Redesigning a nanobody against an antibiotic biosynthesis monooxygenase

The target is an antibiotic biosynthesis monooxygenase from Gammaproteobacteria, possibly a single domain of it.

Target sequence: MLTIMATLKVKPEYLSEYLLLAKELTRETFGKRKGCLAYSFLQQRDNPTQFVLYEQWDSQDTLNHHIQWLIEKLGPAKPDGFLPQKLMDMYQDGHVNYYRVME

Starting nanobody, numbered sequentially along the chain: QVQLVESGGGLVQPGGSLRLSCAASGFNIDNLSMNWYRQVPGQGLEWVTSISLVDFLKYADSVKGRFTVSRDNPKSTVSLQMNSLKPEDTGVYYCMAYSDLDQKDKHWGQGTQVTVSS

Modelled complex:
């Protein structure tokens, strides 16, 4: 199981478009994509361009299939990239961390 | 101090094999994409292969089936196994680390020479 937190800063000029995209991706991913256990965009209350994307996938393979679907939906990655470049262009910066769920 | 250091280059005959290594120090590669590029004499910098933070692999067509990239996060290393080497694989091979989400902060190694010649 993969647990992922992406901390994302959206460029202000893309904020309106990003909000619509985040809602669409949530609708099409959570409860729909094979192996998706969690998929939520979280907007910071007092900083509207700051987001966290919280994801859980049952395997690396199901996450990889989802990333390929994102490429089909949103366009290609750069050769040395793995995510749709059009989506990456909406971010000012960000980073991704993997977590283990503690019991 | 943040560094990437490549090793394992050398002289090899056509059809031979080499294994390149890229060691990171001063930072953690666990959440970074790792890449190999090569500088071929008389040509520009050419992308060779990439491995994502979740081990998704991409290869340039010219090396697919012959080269294998892998990563060992506990050891902070990335490896490139190069089989069936050809003279056109000759060049300086560079390791590069970055995140798709921070594409302006790329960390490059110094390079290691690979020479494929009779």
């Amino acid at each position: 199981m993969l647990t992922i937190m992406a901390t994302l800063k959206v460029k202000p000029e893309y904020l309106s478009e990003y909000l619509l995209l985040a809602k669409e991706l949530t609708r099409e991913t959570f409860g729909k994509r094979k192996g998706c256990l969690a998929y939520s965009f979280l907007q910071q209350r007092d900083n509207p361009t700051q987001f966290v994307l919280y994801e859980q996938w049952d395997s690396q393979d199901t996450l990889n299939h989802h990333i390929q679907w994102l490429i089909e939906k949103l366009g290609p990655a750069k050769p040395d990239g793995f995510l749709p470049q059009k989506l990456m262009d909406m971010y000012q910066d960000g980073h991704v961390n993997y977590y283990r769920v503690m019991e | 101090q943040v560094q990437l250091v490549e090793s394992g280059g050398g002289l090899v005959q056509p059809g031979g094999s080499l294994r390149l290594s890229c060691a990171a120090s001063g930072f953690n590669i666990d959440n970074l994409s790792m890449n190999w590029y090569r500088q071929v004499p008389g040509q520009g910098l050419e992308w060779v292969t990439s491995i994502s933070l979740v081990d998704f692999l991409k290869y340039a067509d010219s090396v697919k089936g012959r080269f294998t990239v892998s990563r060992d996060n506990p050891k902070s290393t990335v490896s490139l196994q190069m089989n069936s080497l050809k003279p056109e694989d000759t060049g300086v091979y560079y390791c590069m680390a970055y995140s798709d989400l921070d594409q302006k902060d790329k960390h490059w190694g110094q390079g290691t020479q690979v020479t494929v010649s009779s």

All structures and binding outcomes here are computational predictions, with nothing measured experimentally.

Does N31F/S50F/F56S strengthen, weaken or preserve binding relative to the starting nanobody?

Result: Weakens it, by this prediction. Originally, binder Asn31 in CDR1 touches target Val96 and hydrogen-bonds to Asn97. In CDR2, binder Ser50 and Phe56 rest against target Phe82, with Phe56 also reaching Asn64. The variant cannot be placed reliably, so no single replacement can be blamed. The starting nanobody remains the template, meaning the best design so far.

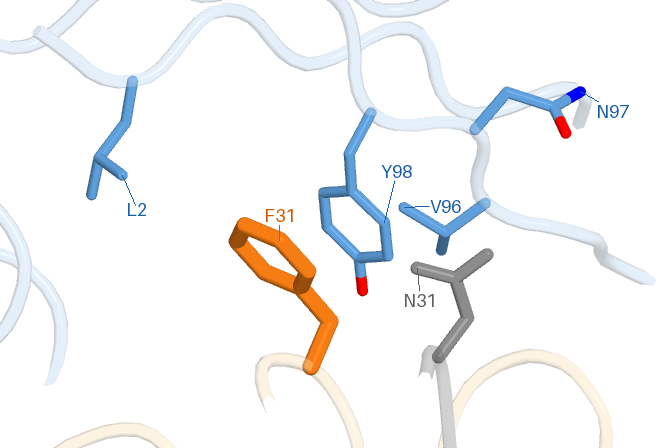
N31F near target Val96 and Asn97, with the old side chain gray, the new one orange and target residues blue. These views use one predicted model apiece and draw its polar contacts as dashes; the text goes by what most predictions agree on, which may be fewer bonds.

What does L53F/K58R do to the strength of the complex?

Result: It is predicted to weaken it. In the template's CDR2, Leu53 lies against target Val96 and Tyr98, while Lys58 hydrogen-bonds to the backbone of target Lys78, Pro79 and Gly81. Both replacements keep the general chemistry but change the shape. Without a dependable model of the complex, the cause stays open.

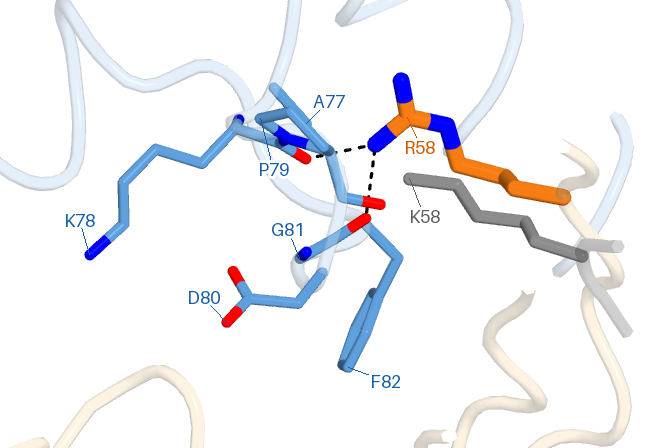
K58R beside the target loop from Ala77 to Phe82.

Is it fair to say that S50Y/D100L/Q103W outperforms the template?

Result: No, it is predicted to underperform. In CDR3, binder Asp100 hydrogen-bonds to the backbone of target Phe82 and Leu83, and binder Gln103 to target Gln85. Leucine's side chain cannot make such bonds, and the two new aromatics may crowd the interface. These are inferences, since the variant's placement is uncertain.

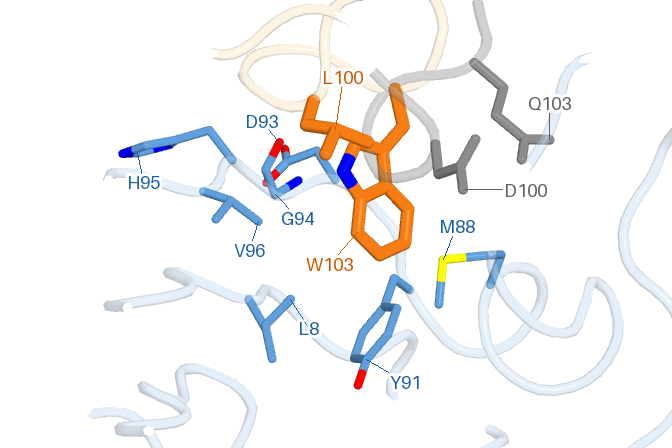
D100L/Q103W overlaid on the template's pose, with target Leu8, Met88 and Tyr91.

Could N31W/S33P/K58F boost affinity for the target?

Result: No, predicted binding falls sharply, and no clear binding arrangement emerges. Phenylalanine cannot reproduce the hydrogen bonds from binder Lys58 to the target loop. Meanwhile, CDR1 takes on a bulky tryptophan and a backbone-restricting proline, the latter where Ser33 meets target Phe82. Any of these could contribute.

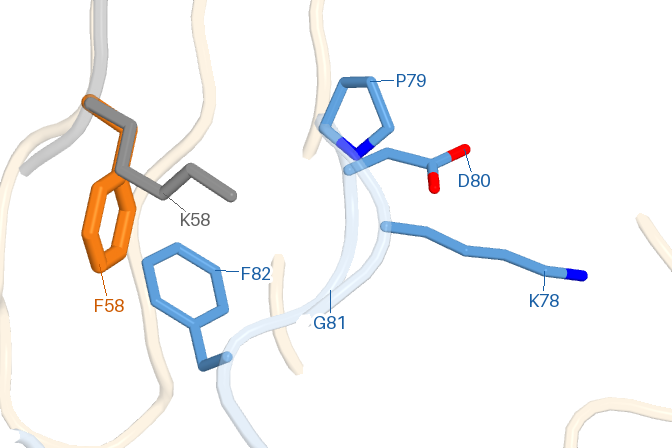
K58F overlaid on the template's pose, beside target Lys78 through Phe82.

We need a binder at least as good as the template. Does N31G/D55Y clear that bar?

Result: No, it falls short in the prediction. Glycine removes the binder side chain beside target Val96 and Asn97 and may loosen CDR1. Binder Asp55 in CDR2 only grazes target Gln60, and the model is too uncertain to show what tyrosine does there.

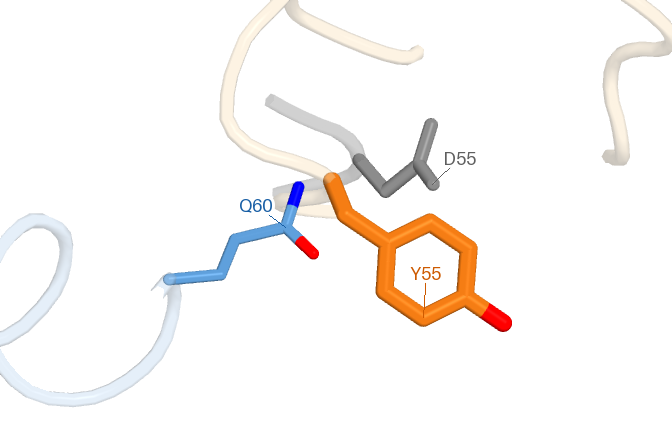
D55Y overlaid on the template's pose, near target Gln60.

What is the best estimate for S50E/D100E/L101Y: stronger, weaker or unchanged binding?

Result: Much weaker, by this estimate. Binder Leu101 in CDR3 nestles among target Leu8, Met88, Tyr91, Gly94 and His95, a largely hydrophobic patch. Tyrosine might bury a hydroxyl there, while the glutamates put longer acidic side chains near target Phe82. No trustworthy structure separates these possibilities.

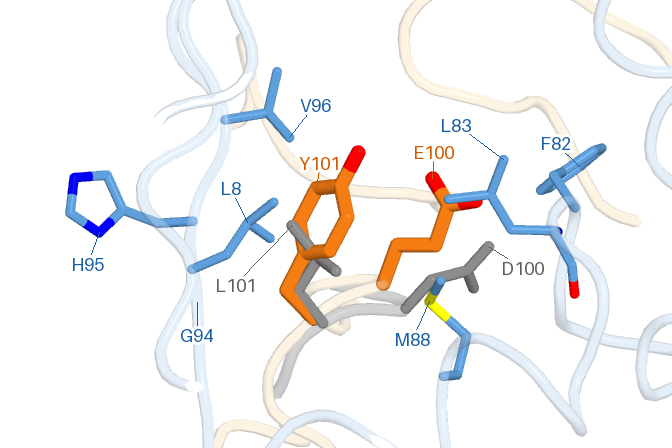
D100E/L101Y overlaid on the template's pose, with target Leu8, Phe82 and Met88.

What does L101I do to the strength of the complex?

Result: Nothing notable is predicted, so the template keeps leucine. Binder Ile101 still touches target Leu8, Tyr91 and Gly94, but gives up leucine's contacts with Met88 and His95 and its backbone hydrogen bond to Gly94. The patch seems to tolerate a differently branched hydrophobic side chain.

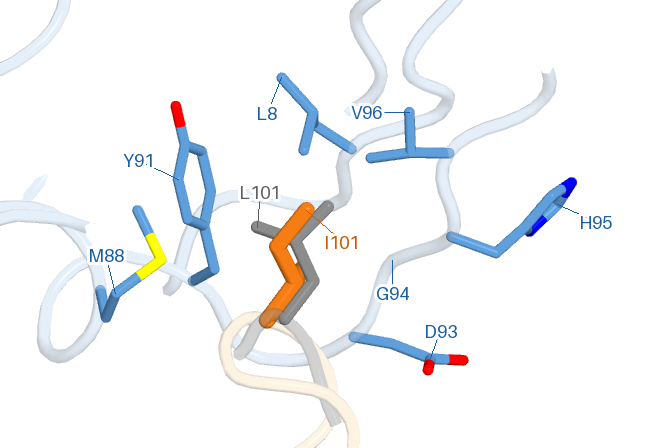
L101I among target Leu8, Met88, Tyr91 and Gly94.

Can we say that L53R/Y98F binds better than the template?

Result: No, it is expected to bind less well, and its position is unresolved. Arginine brings charge to where binder Leu53 meets target Val96 and Tyr98, plausibly a poor match. The binder's own Tyr98, in CDR3, loses the hydroxyl that hydrogen-bonds to target Asp80, although this variant cannot show whether that matters.

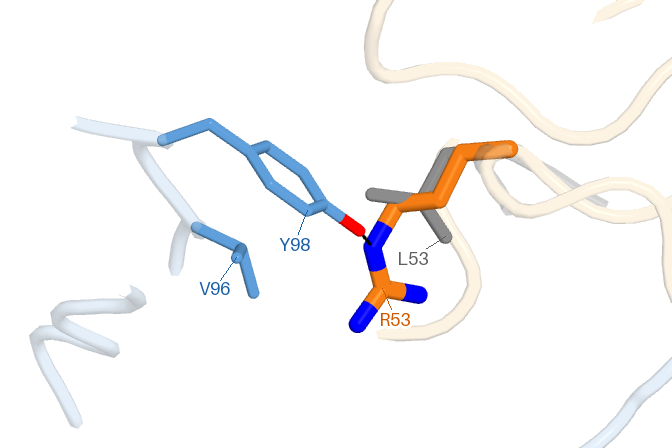
L53R next to target Val96 and Tyr98.

Could I51M raise the binder's affinity?

Result: No, the prediction is for reduced binding. Binder Ile51 in CDR2 makes only glancing contact with target Phe82, and the variant has no convincing placement, so contacts do not explain the loss. Isoleucine may help support the shape of CDR2.

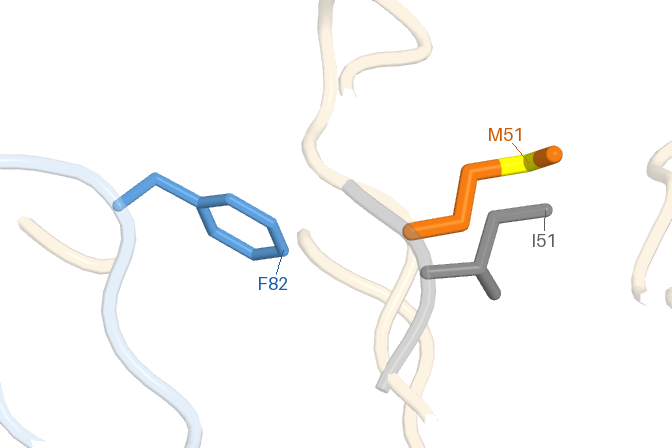
I51M near target Phe82.

Does L101F/Q103R at least match the template?

Result: Yes, it surpasses it in predicted binding and becomes the new template. Binder Phe101 keeps target Leu8, Met88, Tyr91 and Gly94 and adds Asp93, losing the His95 contact and the backbone bond to Gly94. Its ring may fill the patch more fully. Binder Arg103 trades a hydrogen bond to target Gln85 for a place near the similarly charged Lys78, hardly an obvious gain.

Elsewhere, binder Leu53, Val54 and Asp100 gain packing against target Phe82 as Ser33 loses it, and framework Tyr37 and Trp47 stop pressing on target Asp80. Neither replacement can take sole credit.

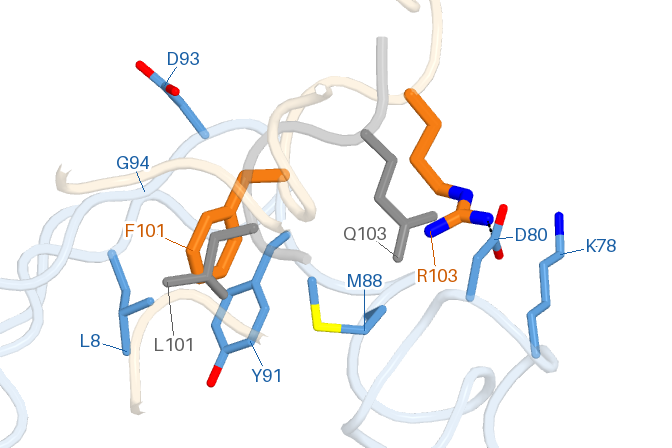
L101F/Q103R with target Leu8, Lys78, Asp80, Met88 and Tyr91.

Would F56Y strengthen, weaken or preserve binding?

Result: Strengthen it, by this prediction, and Tyr56 joins the template. Binder Phe56 already lies against target Asn64, Ile67 and Phe82. Tyrosine keeps all three and also reaches Gln68 on the target helix. A ring with a polar tip seems suited to this spot, where hydrophobic side chains border amides.

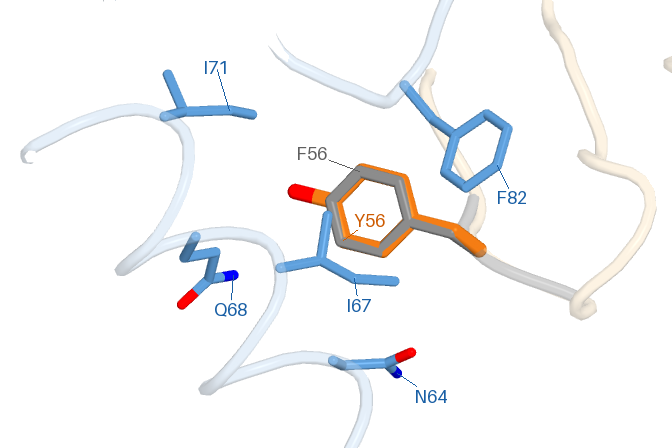
F56Y beside target Asn64, Ile67, Gln68 and Phe82.

How does S52A/L57I/F101L affect the strength of the complex?

Result: It greatly weakens the modelled complex. In CDR2, Ala52 touches target Phe82 as serine does, and position 57 has no consistent contact either way. Binder Leu101 keeps target Met88 but leaves Leu8, Tyr91, Asp93 and Gly94 for Leu83, Val96 and a backbone bond with His95.

The whole binder shifts, separating its Leu53 from target Val96 and breaking the bond from its Val54 to target Gln60. Since leucine serves at 101 in the starting design, that reversal alone may not explain the drop.

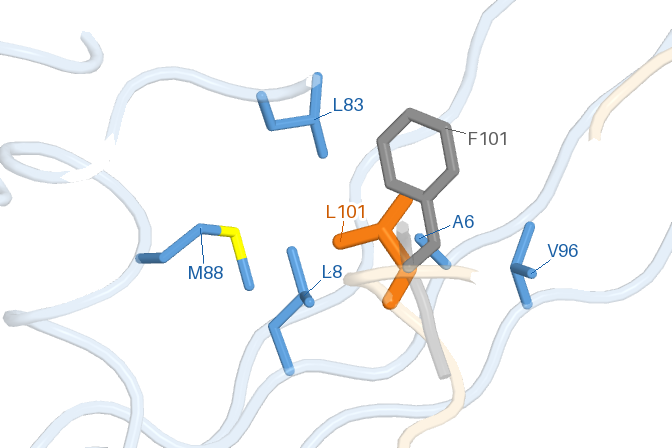
F101L with the old binder overlaid on the new pose, near target Leu83, Met88 and Val96.

Is it true that N35Y/F101E outperforms the template?

Result: No, its predicted binding is far poorer, with no well-defined complex. Glutamate puts a charge where binder Phe101 meets target Leu8, Met88 and Tyr91, probably a costly burial. However, binder Asn35 in CDR1, which just brushes target Asp80, also grows considerably and may share the blame.

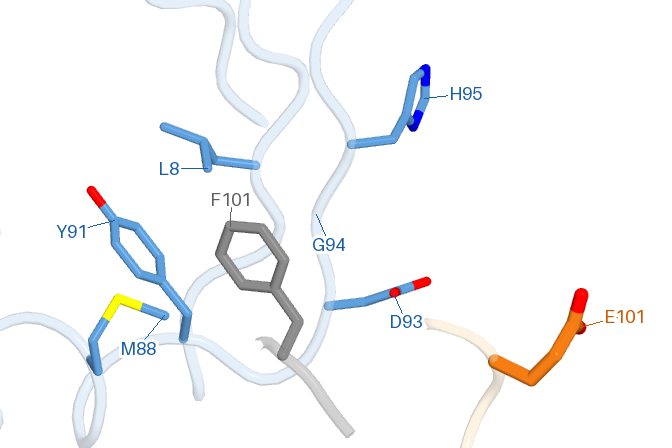
F101E overlaid on the template's pose, among target Leu8, Met88 and Tyr91.

Might S52D/V54T/Y98F boost binding?

Result: No, computed binding drops steeply. Binder Ser52 and Val54 both lean on target Phe82, so added charge and polarity may sit badly against that ring. Binder Tyr98 also loses the hydroxyl that bonds to the backbone of target Asp80. With no reliable placement, these effects cannot be untangled.

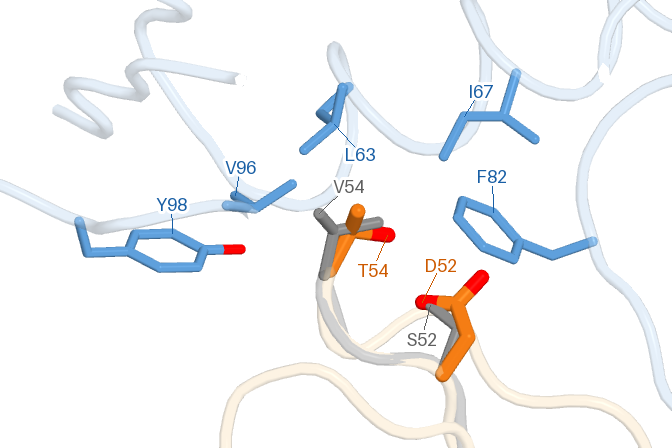
S52D/V54T overlaid on the template's pose, with target Leu63, Ile67, Phe82 and Tyr98.

If the template sets the bar, does S33R/L53F/R103Y clear it?

Result: No, it is predicted to fall short. Binder Arg33 forms a salt bridge and a backbone-directed hydrogen bond with target Asp80, where serine has no steady contact. Binder Phe53 keeps target Phe82 and Val96, and Tyr103 swaps proximity to target Lys78 for a hydrogen bond to Gln85.

Against those apparent gains, binder Tyr98 loses its bond to target Asp80, and binder Asp100 its packing on Phe82. The contacts do not clearly explain the decline.

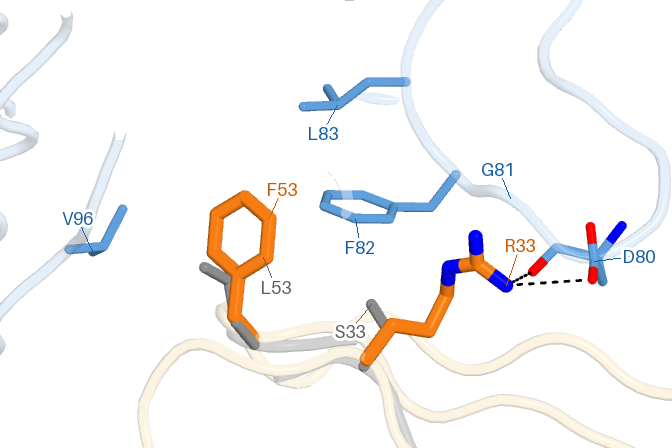
S33R/L53F with target Asp80, Gly81, Phe82 and Val96.

Should we expect N31Q/K58Q/Y98I to strengthen, weaken or preserve binding?

Result: Strengthen it, by this estimate, and all three replacements are carried forward. Binder Gln31 still touches target His95 and bonds to the Val96 backbone, exchanging packing on Val96 for a hydrogen bond to Asn97, perhaps through its longer reach. Binder Gln58 keeps the bond to the backbone of target Gly81 but drops those to Lys78 and Pro79, while binder Ser50 picks up Pro79.

Binder Ile98 scarcely reaches target Asp80, so tyrosine's hydrogen bond appears dispensable here. Which replacement drives the gain is unknown.

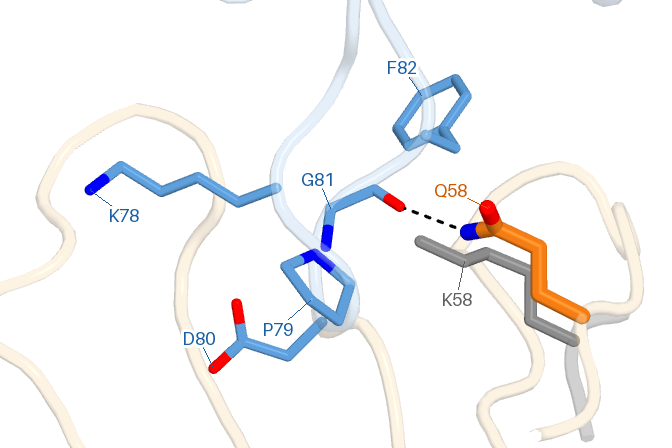
K58Q beside target Lys78, Pro79 and Gly81.

The best design overall is N31Q/F56Y/K58Q/Y98I/L101F/Q103R, with a confidently modelled interface and predicted binding far better than the starting nanobody's.

Final sequence: QVQLVESGGGLVQPGGSLRLSCAASGFNIDQLSMNWYRQVPGQGLEWVTSISLVDYLQYADSVKGRFTVSRDNPKSTVSLQMNSLKPEDTGVYYCMAISDFDRKDKHWGQGTQVTVSS

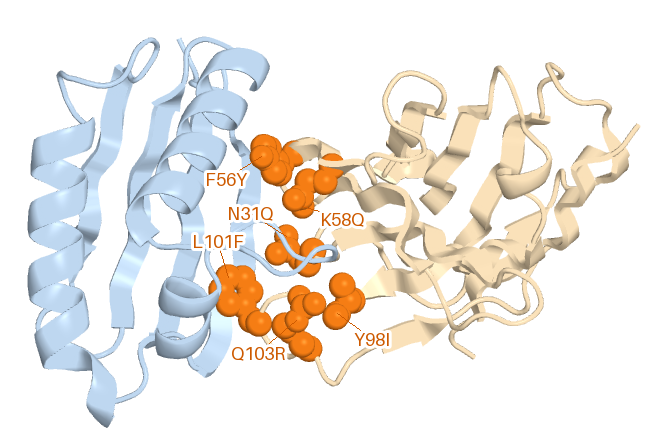
The final complex, with the target pale blue, the binder pale orange and side chains that differ from the start as orange spheres.

The predictions favor a binder that covers two hydrophobic areas. Target Leu8, Met88 and Tyr91 take a nonpolar side chain at binder position 101, phenylalanine in the best design. Target Phe82 is surrounded by the binder's small Ser52, aliphatic Leu53 and Val54, Asp100 and Tyr56. That tyrosine, which also lies along the target helix, is the only improvement traced to a single replacement.

Around these areas, the models favor polar contacts: binder Gln31 with target Val96 and Asn97, and binder Tyr37, Ser50 and Gln58 with the target loop from Pro79 to Gly81. They disfavor methionine at binder position 51 and variants that add charge at 52, 53 or 101 or aromatic bulk at 31, 50, 53 or 58, although those warnings about charge and bulk all come from combined replacements.